The target is a Shewanella antitoxin of the YwqK toxin-antitoxin family, or possibly one domain of it.

Target sequence: MCRTISLLAILMTLVSGCSSTEQTVLFDDLQQRNGAIYYQDALYTGKFIDTDKQQRVRAKGYLKDGLLQGEVVSYDGHGRVTKSEHFKDGKPHGPITKFYADGTIEEQGQFHQGEAVGKWLLYYNNGALARESFHKNDRPDGQWTYFNEDGTIKQIRTYKNGQRI

Starting minibinder sequence: MRDEDEDYIEEVTLRYRFRKDGEELYLTVSVYRENMPDDPNNPLYGRLLPSPDPGTLDFMIWFLKKRGYEVEEEEE

All structures and binding changes described here are a model's predictions, not experimental observations.

What happens when the starting binder's Leu44 is changed to Phe and Asp58 to Gln? Predicted affinity stays about the same, so the starting design remains the incumbent, the best design so far. Loop residue 44 keeps the target's Leu122 but trades Arg131 and Tyr146 for Tyr124 and Ala130. On the helix, Gln58 hydrogen-bonds to the target's Lys83. The contacts shift without an evident net benefit.

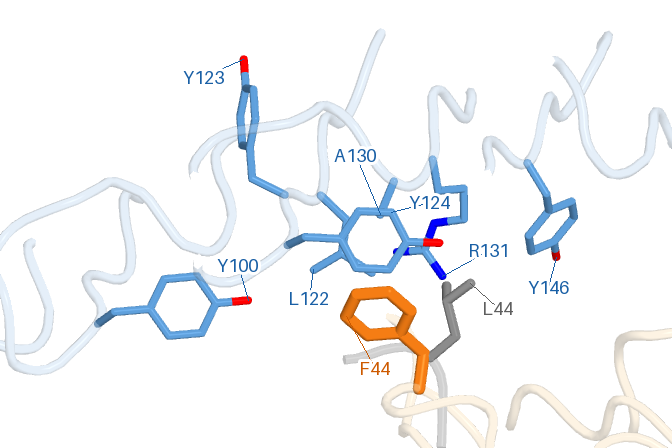
Leu44 to Phe near the target's Leu122, Tyr124 and Tyr146, with the old side chain gray, the new one orange and target residues blue. These views use one predicted model apiece and draw its polar contacts as dashes; the text counts only contacts that most of the models share.

How does a variant with Glu6 to Asp and Glu34 to Ser fare? It is far less likely to bind, by the model, and is dropped. No reliable pose emerges, so its contacts are unknown. Loop residue Glu6 only grazed the target, whereas Glu34, on the second strand, made a salt bridge with the target's Arg131 and a hydrogen bond to Tyr146. Serine is short and uncharged, making that substitution the likelier cause.

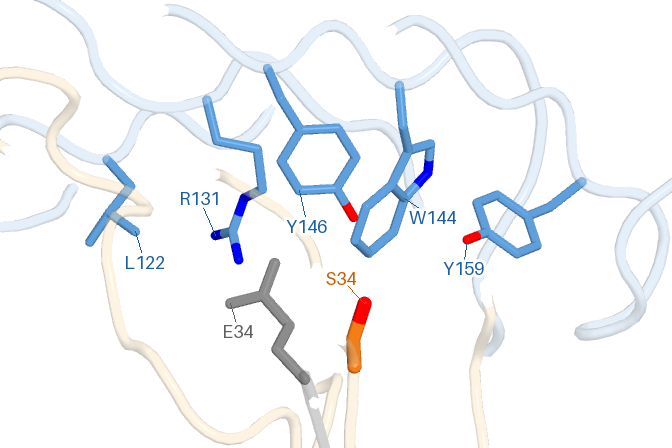
Glu34 to Ser near the target's Arg131 and Tyr146, with the variant laid onto the earlier pose.

What about Asp7 to Glu with Met60 to Gln? Predicted affinity increases, and this variant becomes the incumbent. In the N-terminal loop, the longer Glu7 exchanges a hydrogen bond to the target's Tyr159 for a salt bridge with Arg164. Helix residue 60, previously without steady contact, now brushes the target's Gln32, and binder Asp58 pairs with Lys83. The new charge pairs may help, but neither substitution can be credited alone.

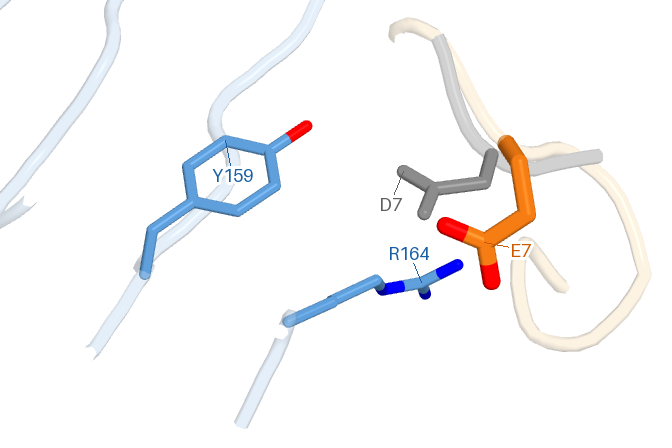
Asp7 to Glu beside the target's Tyr159 and Arg164.

What follows from Arg47 to Leu and Gly55 to Thr? The result is a predicted loss, and the incumbent stays. On the third strand, Leu47 still touches the target's Leu122 but cannot keep arginine's salt bridge with Glu106. That loss may outweigh both the relief of repulsion from the target's Lys98 and the new packing of helix residue Thr55 against Pro92.

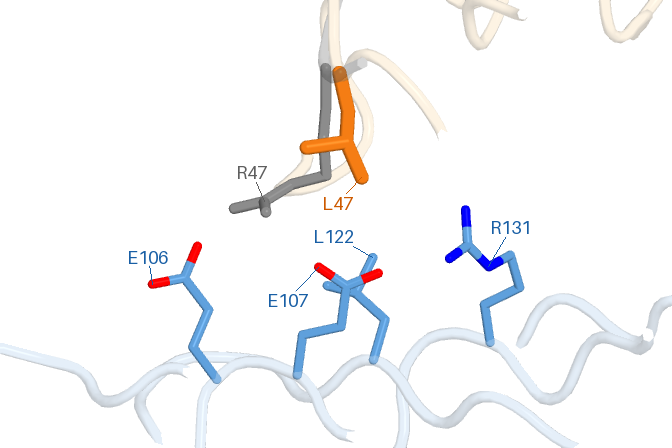
Arg47 to Leu near the target's Glu106, Glu107 and Leu122.

Suppose Ile9 goes to Leu and Trp62 to Ile? The variant ranks about level and is not kept. On the first strand, Leu9 adds the target's Trp144 to its contacts with Pro140 and Tyr159. On the helix, Ile62 retains only the target's Phe27, giving up Phe48, Ala59 and a hydrogen bond to Asp50. Either the effects offset each other or the large ring matters less than its contacts suggest.

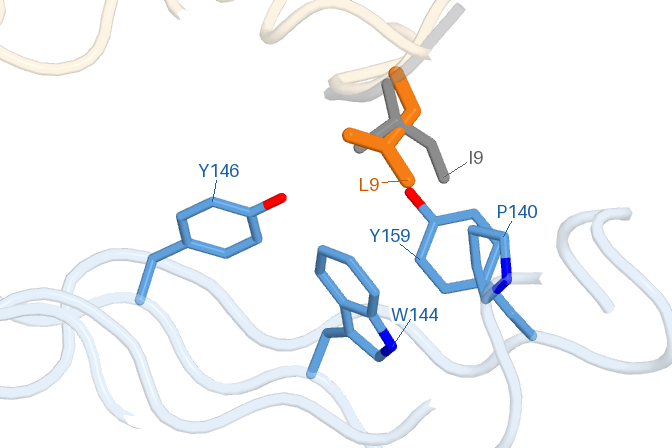
Ile9 to Leu among the target's Pro140, Trp144 and Tyr159.

What is the effect of Pro52 to Arg together with Trp62 to Arg? Predicted binding is essentially unchanged, so the incumbent holds. At the start of the helix, Pro52 rested on the target's Asp138; Arg52 hydrogen-bonds to it through its backbone and forms a salt bridge with Glu115. Arg62 trades some ring packing for a salt bridge with the target's Asp50. Both suit their acidic neighbors, but salt bridges to Arg164 and Lys154 disappear elsewhere.

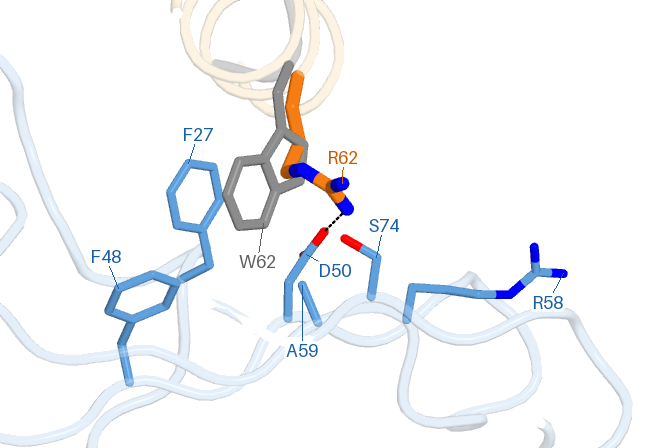
Trp62 to Arg near the target's Phe27, Phe48 and Asp50.

How do Asp3 to Gln and Glu4 to Arg affect things? There is no clear predicted change, and neither is adopted. These N-terminal acids only skimmed the target's Arg157 and Arg164, and their replacements make no steady contact. Charge this far out on the loop seems to matter little.

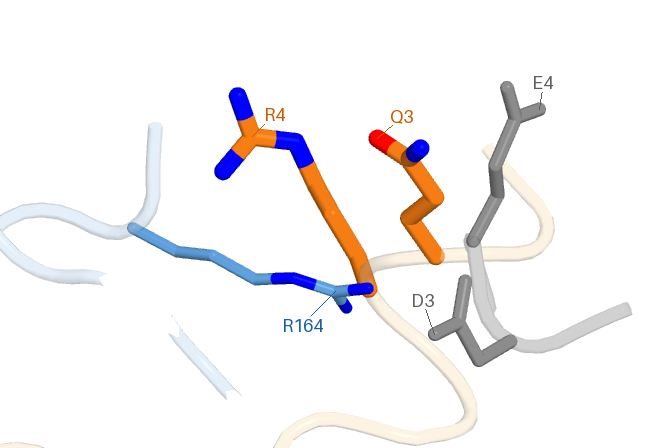
Asp3 to Gln and Glu4 to Arg near the target's Arg164, with the old binder laid onto the new pose.

What if Leu44 to Ala accompanies Pro52 to Arg? The pair is predicted to strengthen binding and gives a new incumbent. Ala44 withdraws from the target's Leu122 and Ala130 but keeps Tyr146, while Arg52 only grazes Gly114 and Asp138. Those contacts do not explain the gain. The loop may settle differently around the smaller residue, since binder Asn42 now hydrogen-bonds to Tyr124 and binder Asp38 replaces Asp39 as the partner of Lys154.

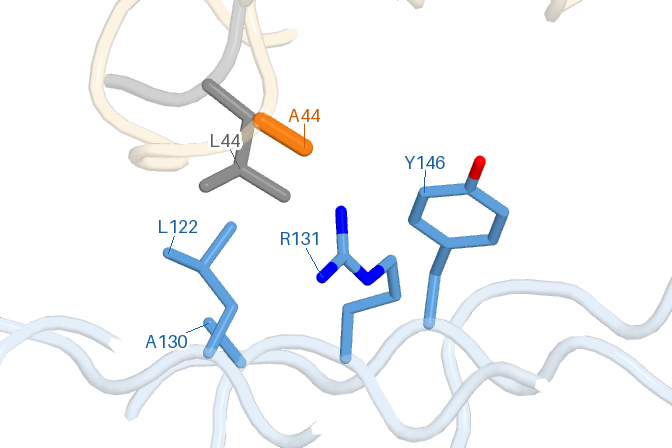
Leu44 to Ala near the target's Leu122, Ala130 and Tyr146.

Where does Glu34 to Asp with Phe63 to Leu rank? It comes out about even, leaving the incumbent in place. Asp34 preserves the salt bridge to the target's Arg131 and the hydrogen bond to Tyr146, suggesting that the acid matters more than its length. On the helix, Leu63 keeps the target's Phe27 and Gln32 but loses Leu30, Gln31 and Ile37, at no apparent cost in this pairing.

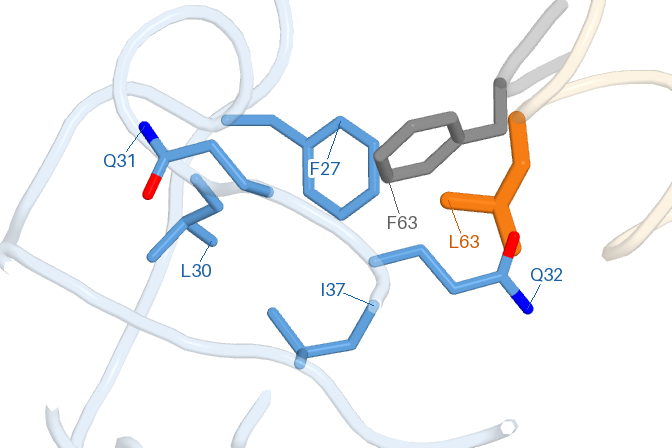
Phe63 to Leu near the target's Phe27, Gln32 and Ile37.

What comes of Tyr45 to Asn and Leu64 to Tyr? They bring a predicted gain, and both are carried forward. Loop residue 45 has no steady target contact before or after, and helix residue Tyr64 merely brushes the target's Gln32. Any benefit is probably indirect: binder Arg52 now forms salt bridges with Glu115 and Asp138, and binder Glu7 hydrogen-bonds to Tyr159.

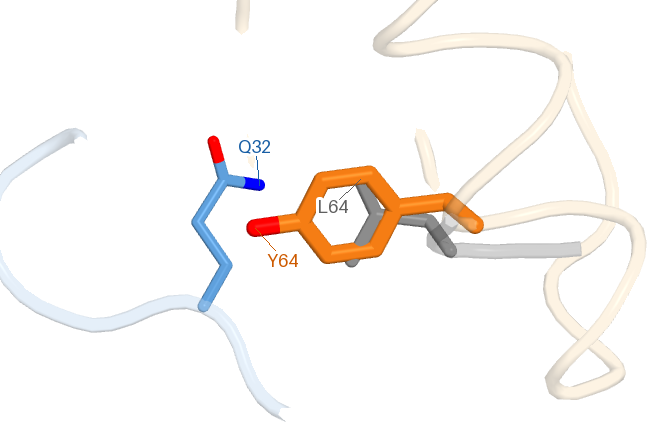
Leu64 to Tyr beside the target's Gln32.

And Phe63 to Leu combined with Arg67 to Tyr? Predicted affinity decreases, so the variant is set aside. Leu63 touches only the target's Phe27. One helical turn along, Tyr67 takes over the packing against Leu30, Gln31 and Gln32, but loses arginine's contact with Asp28 and its hydrogen bond to the Phe27 backbone. Binder Phe59 also leaves Phe27 and Ile37, suggesting a less well seated helix.

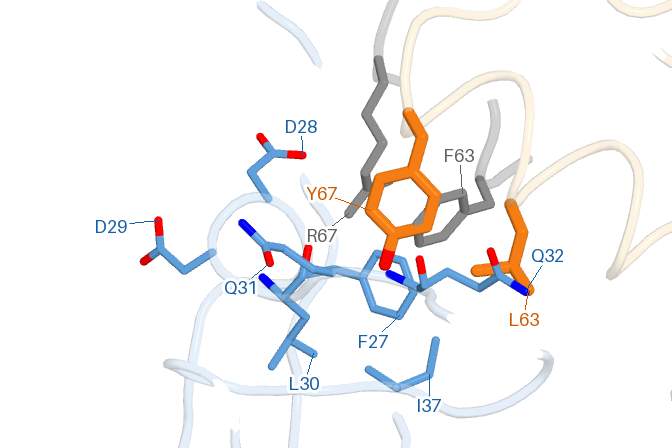
Arg67 to Tyr and Phe63 to Leu along the target's Phe27 to Gln32 stretch.

How does Ile9 to Leu do alongside Phe63 to Asn? This variant ranks lower, and the incumbent stands. Leu9 touches the same target residues as Ile9 now does: Pro140, Trp144 and Tyr159. Asn63 hydrogen-bonds to the target's Gln32 but abandons the packing around Phe27 and Leu30. A small polar group on that partly hydrophobic surface is the more plausible culprit.

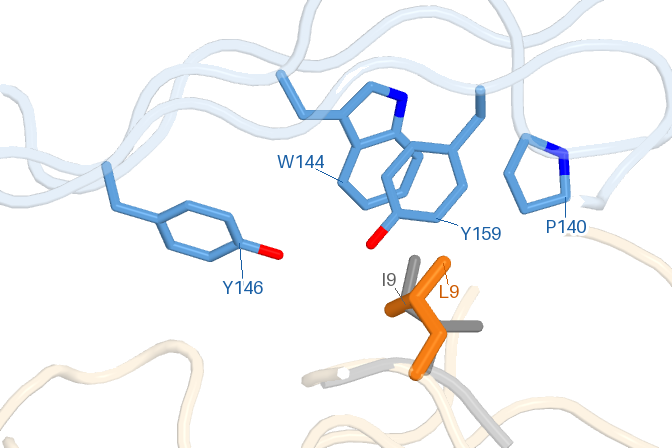
Ile9 to Leu near the target's Pro140, Trp144 and Tyr159.

What do Asp58 to Pro and Lys66 to Arg do? They are predicted to weaken binding and are discarded. Pro58 loses the salt bridge to the target's Lys83, and proline can distort a helix. Further along, Arg66 keeps lysine's salt bridges with the target's Asp28 and Asp50 but lies near the target's like-charged Arg58. Binder Arg52 also loses its salt bridges, so the cause is hard to assign.

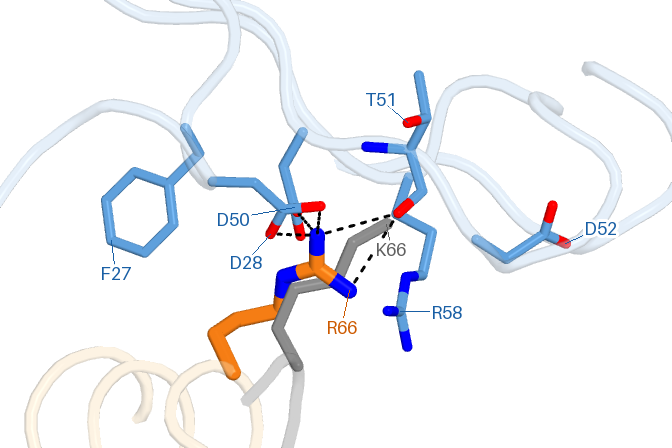
Lys66 to Arg among the target's Asp28, Asp50 and Arg58.

What happens with Arg47 to Lys and Phe63 to Tyr? Predicted affinity holds roughly steady, as does the incumbent. Lys47 loses the target's Glu106 but keeps the salt bridge with Glu107 and the contact with Leu122. Tyr63 leaves Leu30, still covers Phe27, Gln31 and Gln32, and hydrogen-bonds to the Gln32 backbone. Preserving the positive charge and the ring appears to be enough.

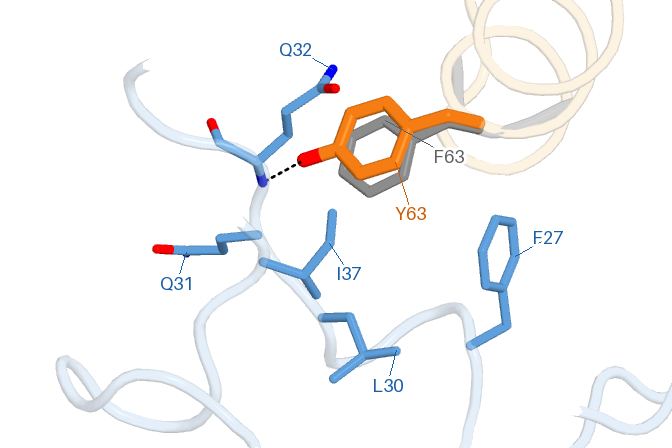
Phe63 to Tyr near the target's Phe27, Gln31 and Gln32.

Suppose Ala44 goes to Met and Phe63 to Leu? The variant is less likely to bind, by the model, and is not retained. Met44 reaches the target's Leu122, Tyr124 and Ala130, but binder Asn42 loses its hydrogen bonds to Tyr124 and the Phe147 backbone. Leu63 gives up Leu30 and Gln31. Since Leu63 was tolerated once before, disturbance of the loop may share the responsibility.

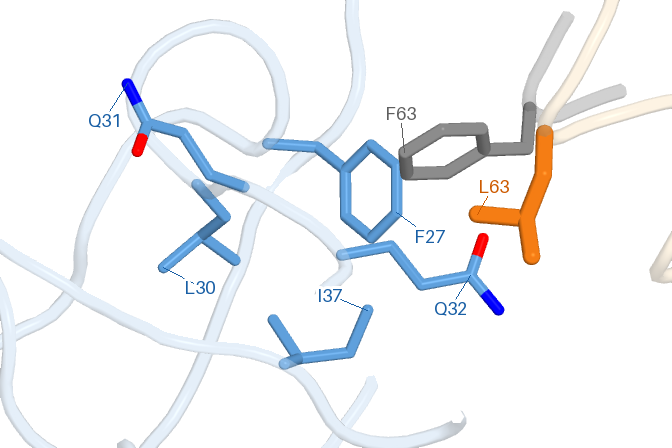
Phe63 to Leu beside the target's Phe27, Leu30, Gln31 and Gln32.

What about Leu49 to His with Phe63 to Thr? The outcome is a predicted loss, so neither is kept. Loop residue 49 stays on the target's Trp144 but swaps Pro140 for His135. Thr63 touches Phe27 and hydrogen-bonds to Gln32, covering less than the ring did. As with asparagine, a hydrogen bond seems poor compensation, though His49 may also contribute.

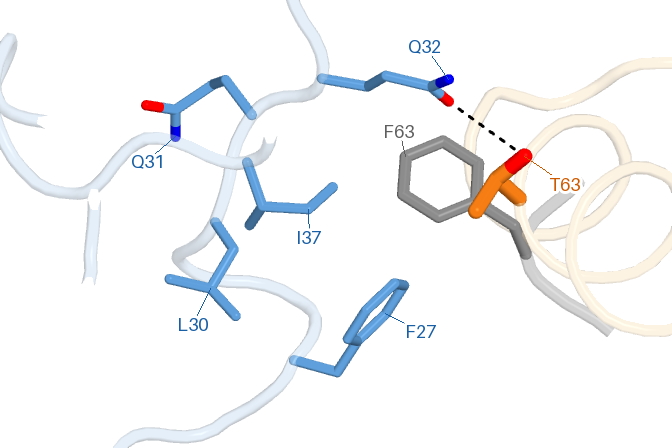
Phe63 to Thr near the target's Phe27 and Gln32.

How does Ser51 to Leu fare with Lys66 to Met? Predicted affinity decreases sharply, and the incumbent remains. Loop residue 51 only skims the target around Phe111 and Asp138 in either form. Uncharged Met66 rests against the target's Arg58, forfeiting the salt bridges with Asp28 and Asp50, the hydrogen bond to the Thr51 backbone and the packing on Phe27. Losing this network probably accounts for much of the drop.

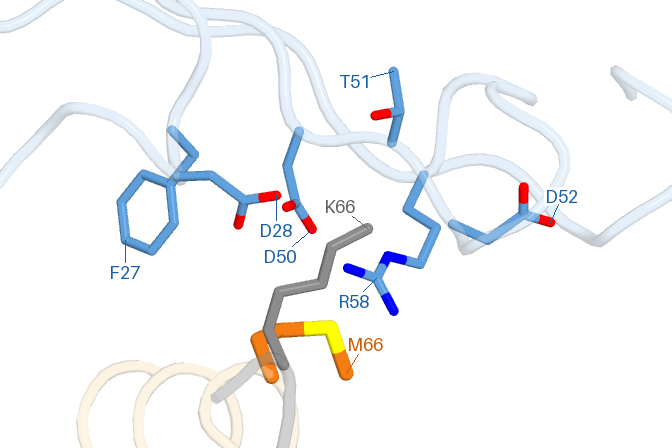
Lys66 to Met near the target's Asp28, Asp50, Thr51 and Arg58.

What results from Leu49 to Val and Lys66 to Leu? The variant ranks lower and is passed over. The shorter Val49 keeps the target's Trp144 but loses Pro140. Leu66 lies against the target's Phe27, Asp28 and Leu30 without any of lysine's polar bonds. Hydrophobic packing again seems an inadequate replacement for the charge, although Val49 may add to the loss.

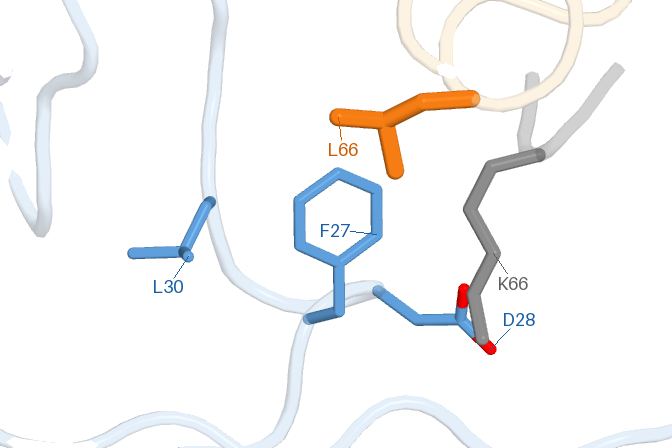
Lys66 to Leu near the target's Phe27, Asp28 and Leu30, with the old binder laid onto the new pose.

The best design overall carries Asp7 to Glu, Leu44 to Ala, Tyr45 to Asn, Pro52 to Arg, Met60 to Gln and Leu64 to Tyr. It ranks far higher than the start, and its predicted interface is confident.

Final sequence: MRDEDEEYIEEVTLRYRFRKDGEELYLTVSVYRENMPDDPNNPANGRLLPSRDPGTLDFQIWFYKKRGYEVEEEEE

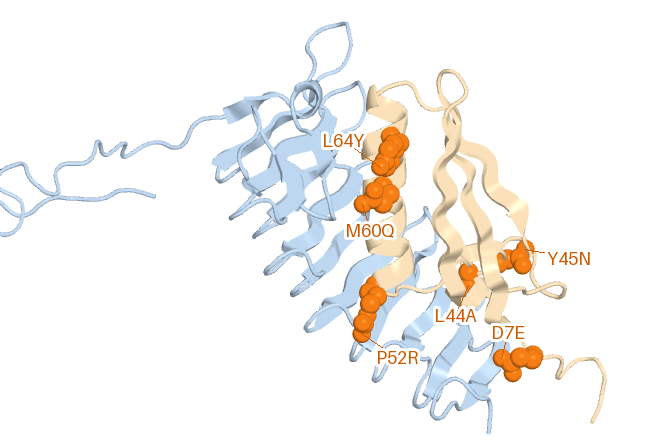
The final complex, with the target pale blue, the binder pale orange and side chains that differ from the start as orange spheres.

The predictions favor a binder that combines matched charges with hydrophobic packing, though paired substitutions make each assignment an inference. The strongest cases are an acid at binder position 34 for the target's Arg131 and Tyr146, and Lys66 between the target's Asp28 and Asp50. They also favor Arg or Lys at 47 for Glu106 and Glu107, and an aromatic ring at 63 over Phe27, Gln31 and Gln32.

In the best design, Ile9 and Leu49 cover the target's Pro140 and Trp144, Glu7 meets Tyr159 and Arg164, Arg52 pairs with Glu115 and Asp138, and Arg67 bonds to the target's backbone. A small residue at 44 may help its loop fit, while positions 3, 4 and 62 appear tolerant. The predictions argue against removing the charge at 34, 47 or 66, placing a small polar residue at 63 and, less clearly, putting proline at 58.